A tryptophan near the end of the target chain offers a broad aromatic surface beside an open β-strand edge. The target is a glycerophosphodiester phosphodiesterase family protein from Bacillota, possibly a single domain of it, and its partner is a 63-residue minibinder. All structures and outcomes here are computed predictions; none comes from an experiment.

Target: MYTKNQSIRELIDKNRILIAAHRGTCGGNVVQNTCLAYKNALLHGADMIEVDASMTTDKVFYAFHNGEEPLELGIDRDIRTMSSEEVEKLFTLNSLRQVCGQKLEHLEDVLEHFRGKCLINIDRSWFYWKEIIALLDRMDMKDQIVWWWG

Starting binder: MTPEEAKAVREKMREIAKAYLADGESGKASKERIGNYIFEARAVNAKDVDNLKVLVLDTTLDR

Folding the sequences together gives this model.
């Protein structure tokens, strides 16, 4: 069983520096902060993923970068001011700003999809530190997370 | 993406990472093109792992 430091050392020995894919490899109908975007990034050689976290008023986490709502969702509201019931009605926009059928993904679902598959950074988590740590504890995934700010 | 393009992307990503490692600078950005993809990169230092540098990539499809 590897600890985080042991797993990171093995990656460094192999690669000398880690490569993290922010929001995944996206474009066309592949939307940022989705499992598909991250799967593509890993296929392209990333060692880890950096997922953005946004929490709704009823404390549901989505993989989403706050502030991107006009470009990614076509709305002028901050999803952090919405309930999860409201957010579940939204569809993301593709790179041509057309609805493409992709839904926002829950942070939990992204994390679970990559359990045991790569190291993960959760960006924008400083606003929700208590809730994010509780989530990681419940999922038993703290050892898969590497932290940085910015 | 073809297997050849994927290999080229992986090789370029490692080349960029090695340059950042040798340069020693944090936060420096670079922009590289491979096929129809544009890669923008910056280096950060992990806060919870000593001496770990991470190259953060933003990748977009450019046509």
């Amino acid at each position: 069983m590897y600890t985080k430091n042991q797993s990171i050392r093995e990656l460094i020995d192999k690669n000398r520096i880690l490569i993290a894919a922010h929001r995944g490899t996206c474009g066309g109908n592949v939307v940022q902060n989705t499992c598909l975007a991250y799967k593509n990034a890993l296929l392209h050689g990333a060692d880890m993923i950096e997922v953005d976290a946004s929490m709704t008023t009823d404390k549901v986490f989505y993989a989403f970068h706050n502030g991107e709502e006009p470009l990614e969702l076509g709305i002028d509201r901050d999803i952090r001011t919405m309930s999860s019931e409201e957010v579940e009605k939204l569809f993301t926009l593709n790179s041509l700003r057309q609805v493409c059928g992709q839904k926002l993904e829950h942070l939990e679902d992204v994390l679970e999809h990559f359990r045991g598959k790569c190291l993960i950074n959760i960006d924008r988590s400083w606003f929700y530190w208590k809730e994010i740590i509780a989530l990681l504890d419940r999922m038993d995934m703290k050892d898969q997370i590497v932290w940085w700010w910015g | 993406m073809t297997p050849e393009e994927a290999k080229a992307v992986r090789e370029k990503m490692r080349e960029i990472a090695k340059a950042y490692l040798a340069d020693g600078e944090s936060g420096k950005a670079s922009k590289e093109r491979i096929g129809n993809y544009i890669f923008e990169a910056r280096a950060v230092n992990a806060k919870d792992v000593d001496n770990l540098k991470v190259l953060v990539l933003d990748t977009t499809l450019d046509r």

The binder's third strand pairs with target L18, A20 and H22. Its second strand meets that tryptophan, W148, and its first helix lies across target I19 and H44. Each mutant is compared with the baseline, the best design so far, and every swap is in the binder.

## V56->G and L57->Q

Binder V56 rests on target H22 and W148, while L57 touches target I19 and pairs with A20 and H22. Swapping in glycine and glutamine ranks lower. No reliable pose emerges, plausibly because the strand loses nonpolar surface and glycine makes it floppier.

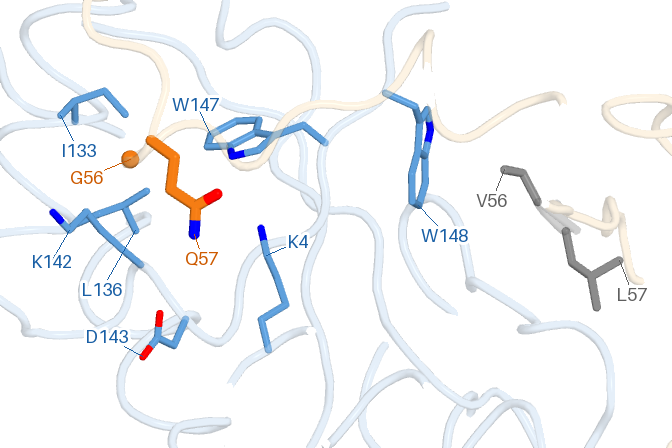
V56->G and L57->Q overlaid on the earlier pose with target W147 and W148, old side chains in gray, new in orange and target residues in blue. The close-ups each come from a single predicted structure, whose polar contacts are dashed; the description keeps to bonds found in a majority of the models.

## R42->K and L55->E

Binder R42 hydrogen-bonds to the target's G150 backbone, and binder L55 pairs with target L18 and A20 while touching I19. This mutant is predicted to weaken binding greatly. Its placement is uncertain; a charge in the paired strand seems the likelier cause.

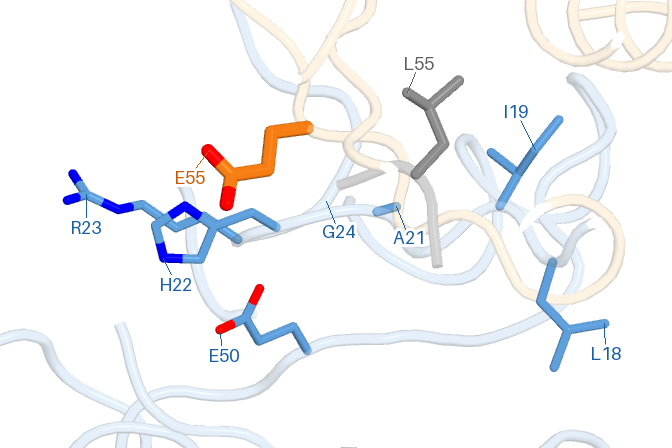
L55->E overlaid on the earlier pose, with target L18, I19 and H22.

## K47->I and L55->R

Binder K47 pairs with target W147 and lies along W147 to W149, while L55 covers target I19. The mutant ranks lower and has no dependable pose. Position 55 may dislike either charge, though the lysine's loss could also matter.

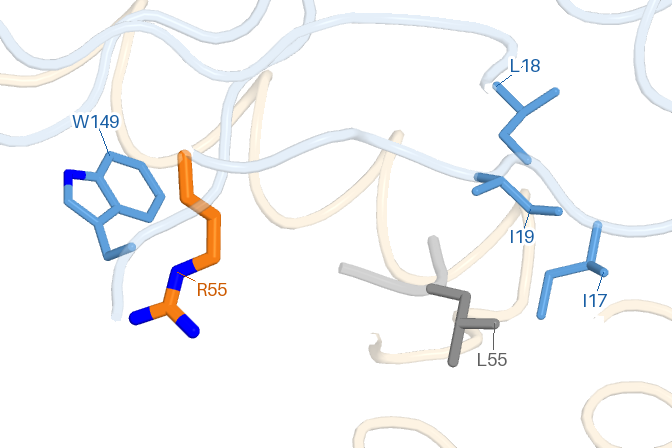
L55->R overlaid on the earlier pose, with target I17, L18 and I19.

## R10->L and L61->V

Binder R10 touches target H44 and G45 and hydrogen-bonds to the L43 backbone; binder L61 meets target G27. The ranking is about unchanged. Leucine keeps the H44 and G45 contacts, suggesting that the hydrogen bond is dispensable, and valine only grazes target S95. The starting design remains the baseline.

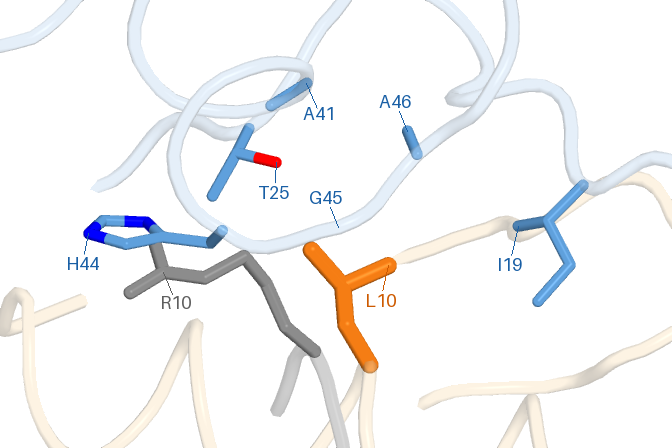
R10->L near target H44 and G45, with the old binder overlaid on the new pose.

## L55->V and T59->I

The old side chains touch target I19 and T25, respectively. These swaps are predicted to strengthen binding, and both enter the baseline.

The pose shifts. Binder V55 keeps its backbone pairing, while I59 contacts target A21 and T25 and adds a backbone hydrogen bond with C26. Both new residues favor strands, and the longer pairing may explain the gain, though neither swap is tested alone.

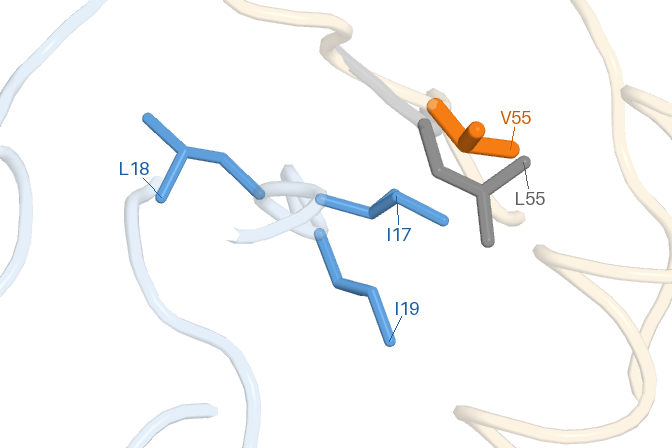
L55->V beside target I17, L18 and I19.

## M13->Q and D58->N

Binder M13 nestles against target I19 and A46, and binder D58 hydrogen-bonds to target H22. The ranking falls sharply, and no trustworthy pose remains. Polar glutamine may suit that greasy patch poorly, or the histidine may prefer a charged partner.

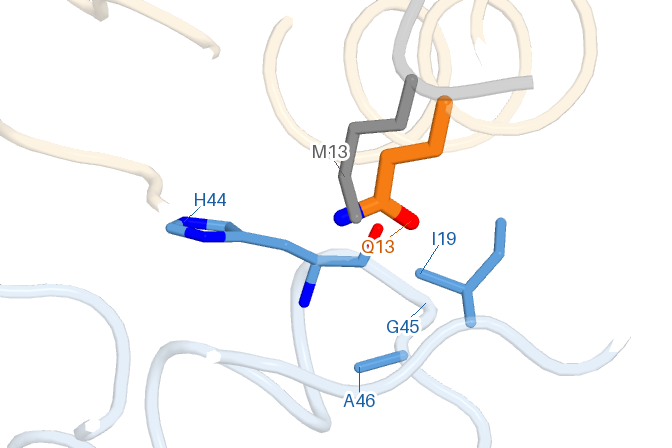
M13->Q with target I19, H44 and A46.

## K18->E and N36->D

Binder K18 only brushes target I17, and N36 sits in a loop without lasting target contact. The mutant ranks higher and becomes the baseline. Neither new residue engages the target further, although binder V9 now reaches target H44 and binder V55 reaches target I17. Added negative charge might help, but the contacts give no clear explanation.

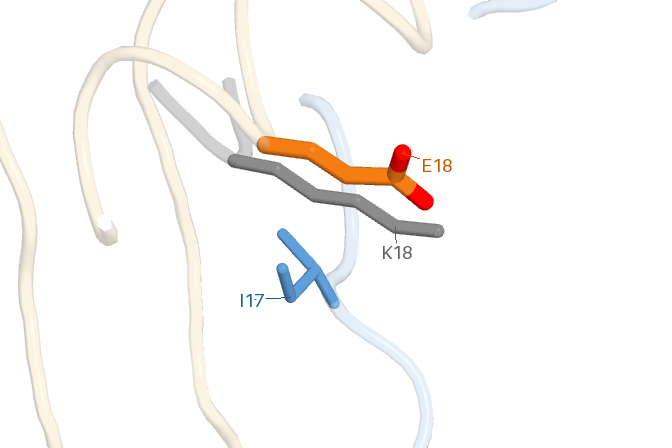
K18->E beside target I17.

## M1->I and A6->F

Binder M1 leans on target H44, which binder A6 scarcely reaches. Predicted binding weakens greatly. Both new side chains contact H44, and the pose shifts, costing binder R14 its hydrogen bond to the target's I17 backbone. The added bulk may push the helix out of place.

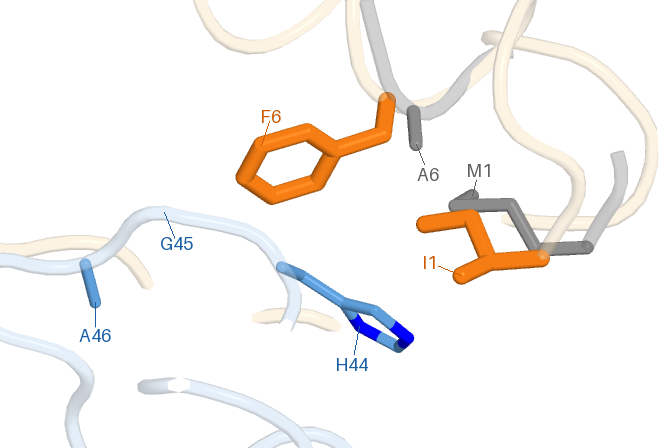
M1->I and A6->F near target H44, with the old binder overlaid on the new pose.

## E18->L and L57->V

Binder E18 skims target I17, while L57 touches target I19 and pairs with A20 and H22. This pair ranks far lower. Both positions keep their contacts, so the cause is unclear, although binder D50 loses a salt bridge to target R9. Valine may cover I19 less fully, or the missing negative charge may matter.

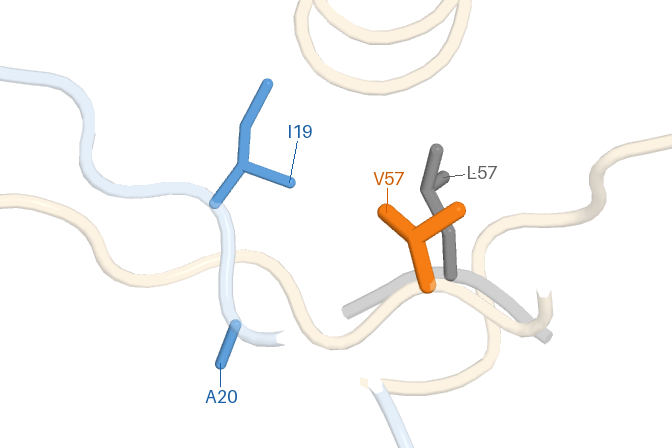
L57->V beside target I19 and A20.

## V44->I and K47->H

In this baseline, binder V44 has no stable target contact, and K47 lies on target W148. Together the swaps rank higher, and both are carried forward. Isoleucine reaches target H22, while histidine both rests on W148 and hydrogen-bonds to it. Either or both may anchor the second strand more firmly.

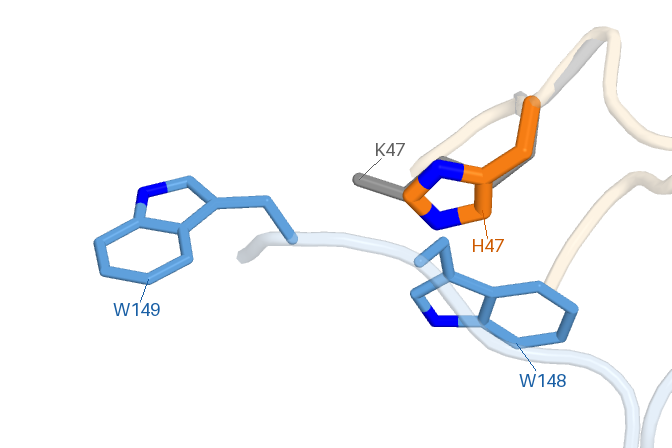
K47->H beside target W148 and W149.

## L52->F and D62->F

Binder L52 touches target L18 and V146; binder D62 meets target G27 and hydrogen-bonds to the G28 backbone. With both phenylalanines, the design ranks lower. Binder F52 contacts target I12, L18 and L119, but nearby binder V54 leaves L18, and F62 cannot keep the aspartate's hydrogen bond. Crowding or that lost bond could be responsible.

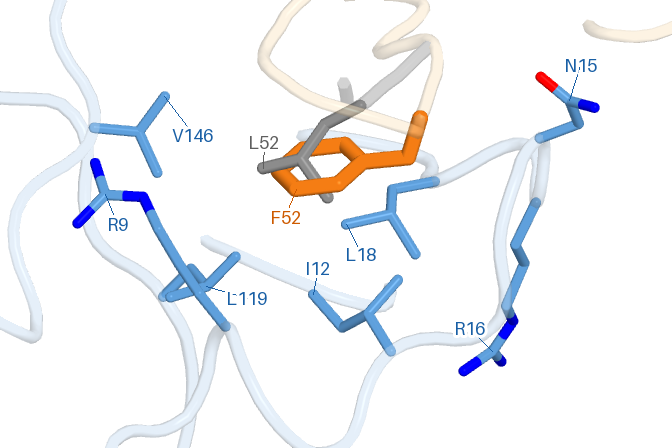
L52->F among target I12, L18, L119 and V146.

## I44->F and L57->R

Binder I44 sits against target H22, and binder L57 against target I19. The result ranks far lower, with no convincing pose. Arginine puts a charge on a nonpolar patch, a likely penalty, and phenylalanine may be too large beside H22.

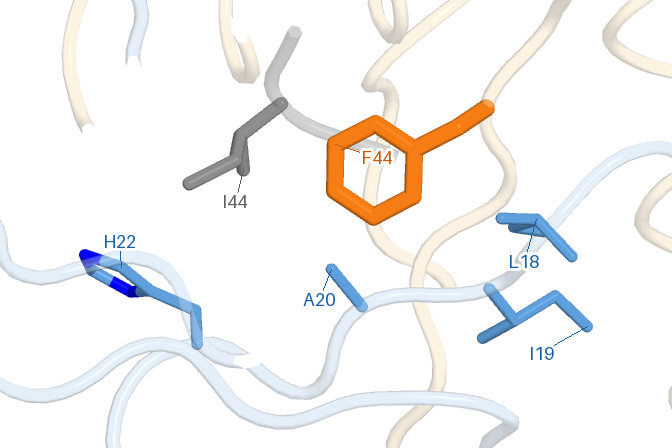
I44->F overlaid on the earlier pose, with target A20 and H22.

## L21->F and L52->V

Binder L21 touches target I17, and binder L52 touches target L18 and V146. Predicted binding hardly changes, so the baseline stays. The new side chains keep the same partners, suggesting some freedom in nonpolar shape at these positions.

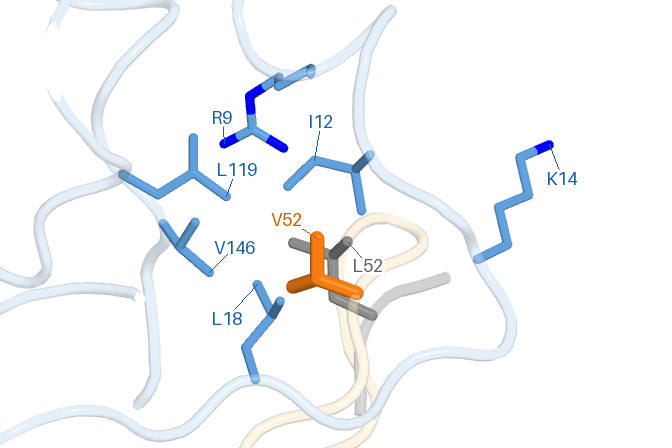
L52->V near target L18 and V146.

## D50->R and D58->R

Binder D50 forms a salt bridge with target R9, and binder D58 hydrogen-bonds to target H22. Reversing both charges is predicted to weaken binding. R50 has no lasting target contact, and R58 only brushes H22. Losing these polar links probably accounts for the drop, though their shares are unknown.

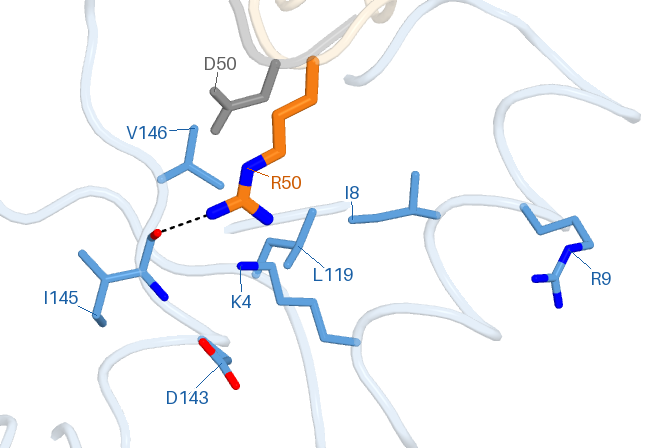
D50->R with target R9 and V146.

## V49->T and I59->A

Binder V49 lightly skirts target V146 to W148, while I59 covers target A21 and T25 and pairs with C26. The mutant ranks lower. Threonine stays peripheral, and alanine keeps the backbone bond but loses the side-chain packing, hinting that bulk at position 59 matters.

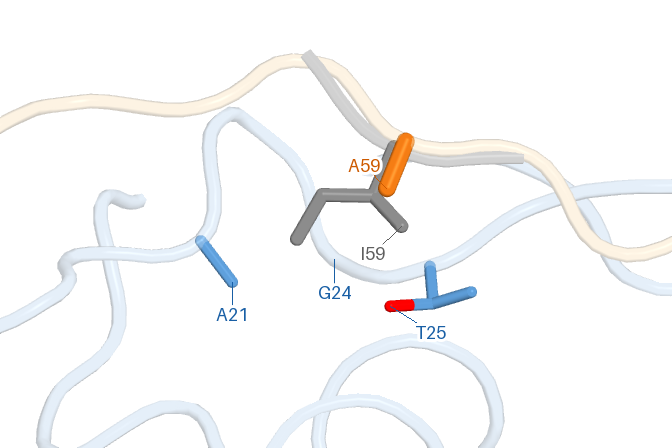
I59->A beside target A21, G24 and T25.

## L52->F and K53->I

Binder L52 contacts target L18 and V146, and binder K53 pairs with the L18 backbone. These swaps are predicted to weaken binding substantially. F52 trades target V146 for R16, while I53 adds target Y2, L11 and a backbone bond with R16. Binder D50 loses its salt bridge, so the new contacts may come at the expense of a better arrangement.

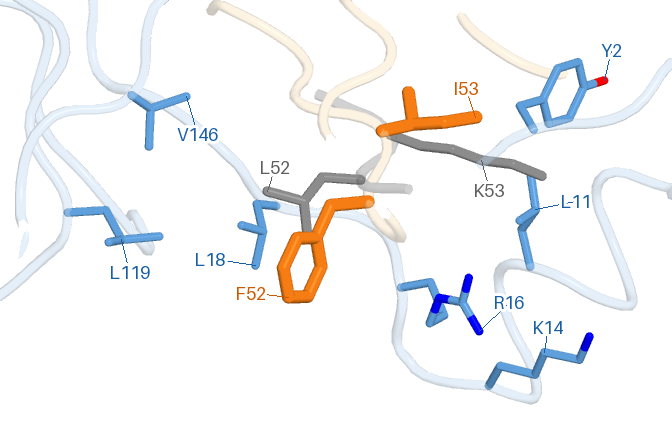
L52->F and K53->I with target Y2, L11, R16 and L18.

## What this target wants

The best design carries K18->E, N36->D, V44->I, K47->H, L55->V and T59->I. It ranks far higher than the start, and its interface is confidently predicted.

Final binder: MTPEEAKAVREKMREIAEAYLADGESGKASKERIGDYIFEARAINAHDVDNLKVVVLDITLDR

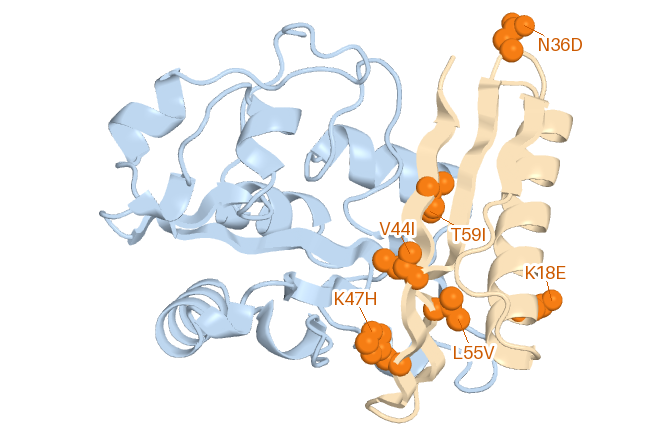
The final complex, with the target pale blue, the binder pale orange and the side chains changed from the start as orange spheres.

The predictions favor a binder strand that pairs with target L18, A20 and H22 and continues to C26. Along it, they favor nonpolar side chains: valine at binder positions 55 and 56, leucine at 57 and isoleucine at 59, with leucine or valine at 52.

Around that strand, the favored design sets binder M13 against target I19 and A46, I44 against target H22, and H47 against target W148. It keeps aspartates at binder positions 50, 58 and 62, facing target R9, H22 and G28. Acidic residues at binder 18 and 36 are favored together, for unclear reasons.

The predictions argue against charge at binder 55 or 57, glycine at 56, alanine at 59, phenylalanine at 6 or 52, and replacing M13 or those aspartates. Because every swap comes paired with another, each single-position preference remains an inference.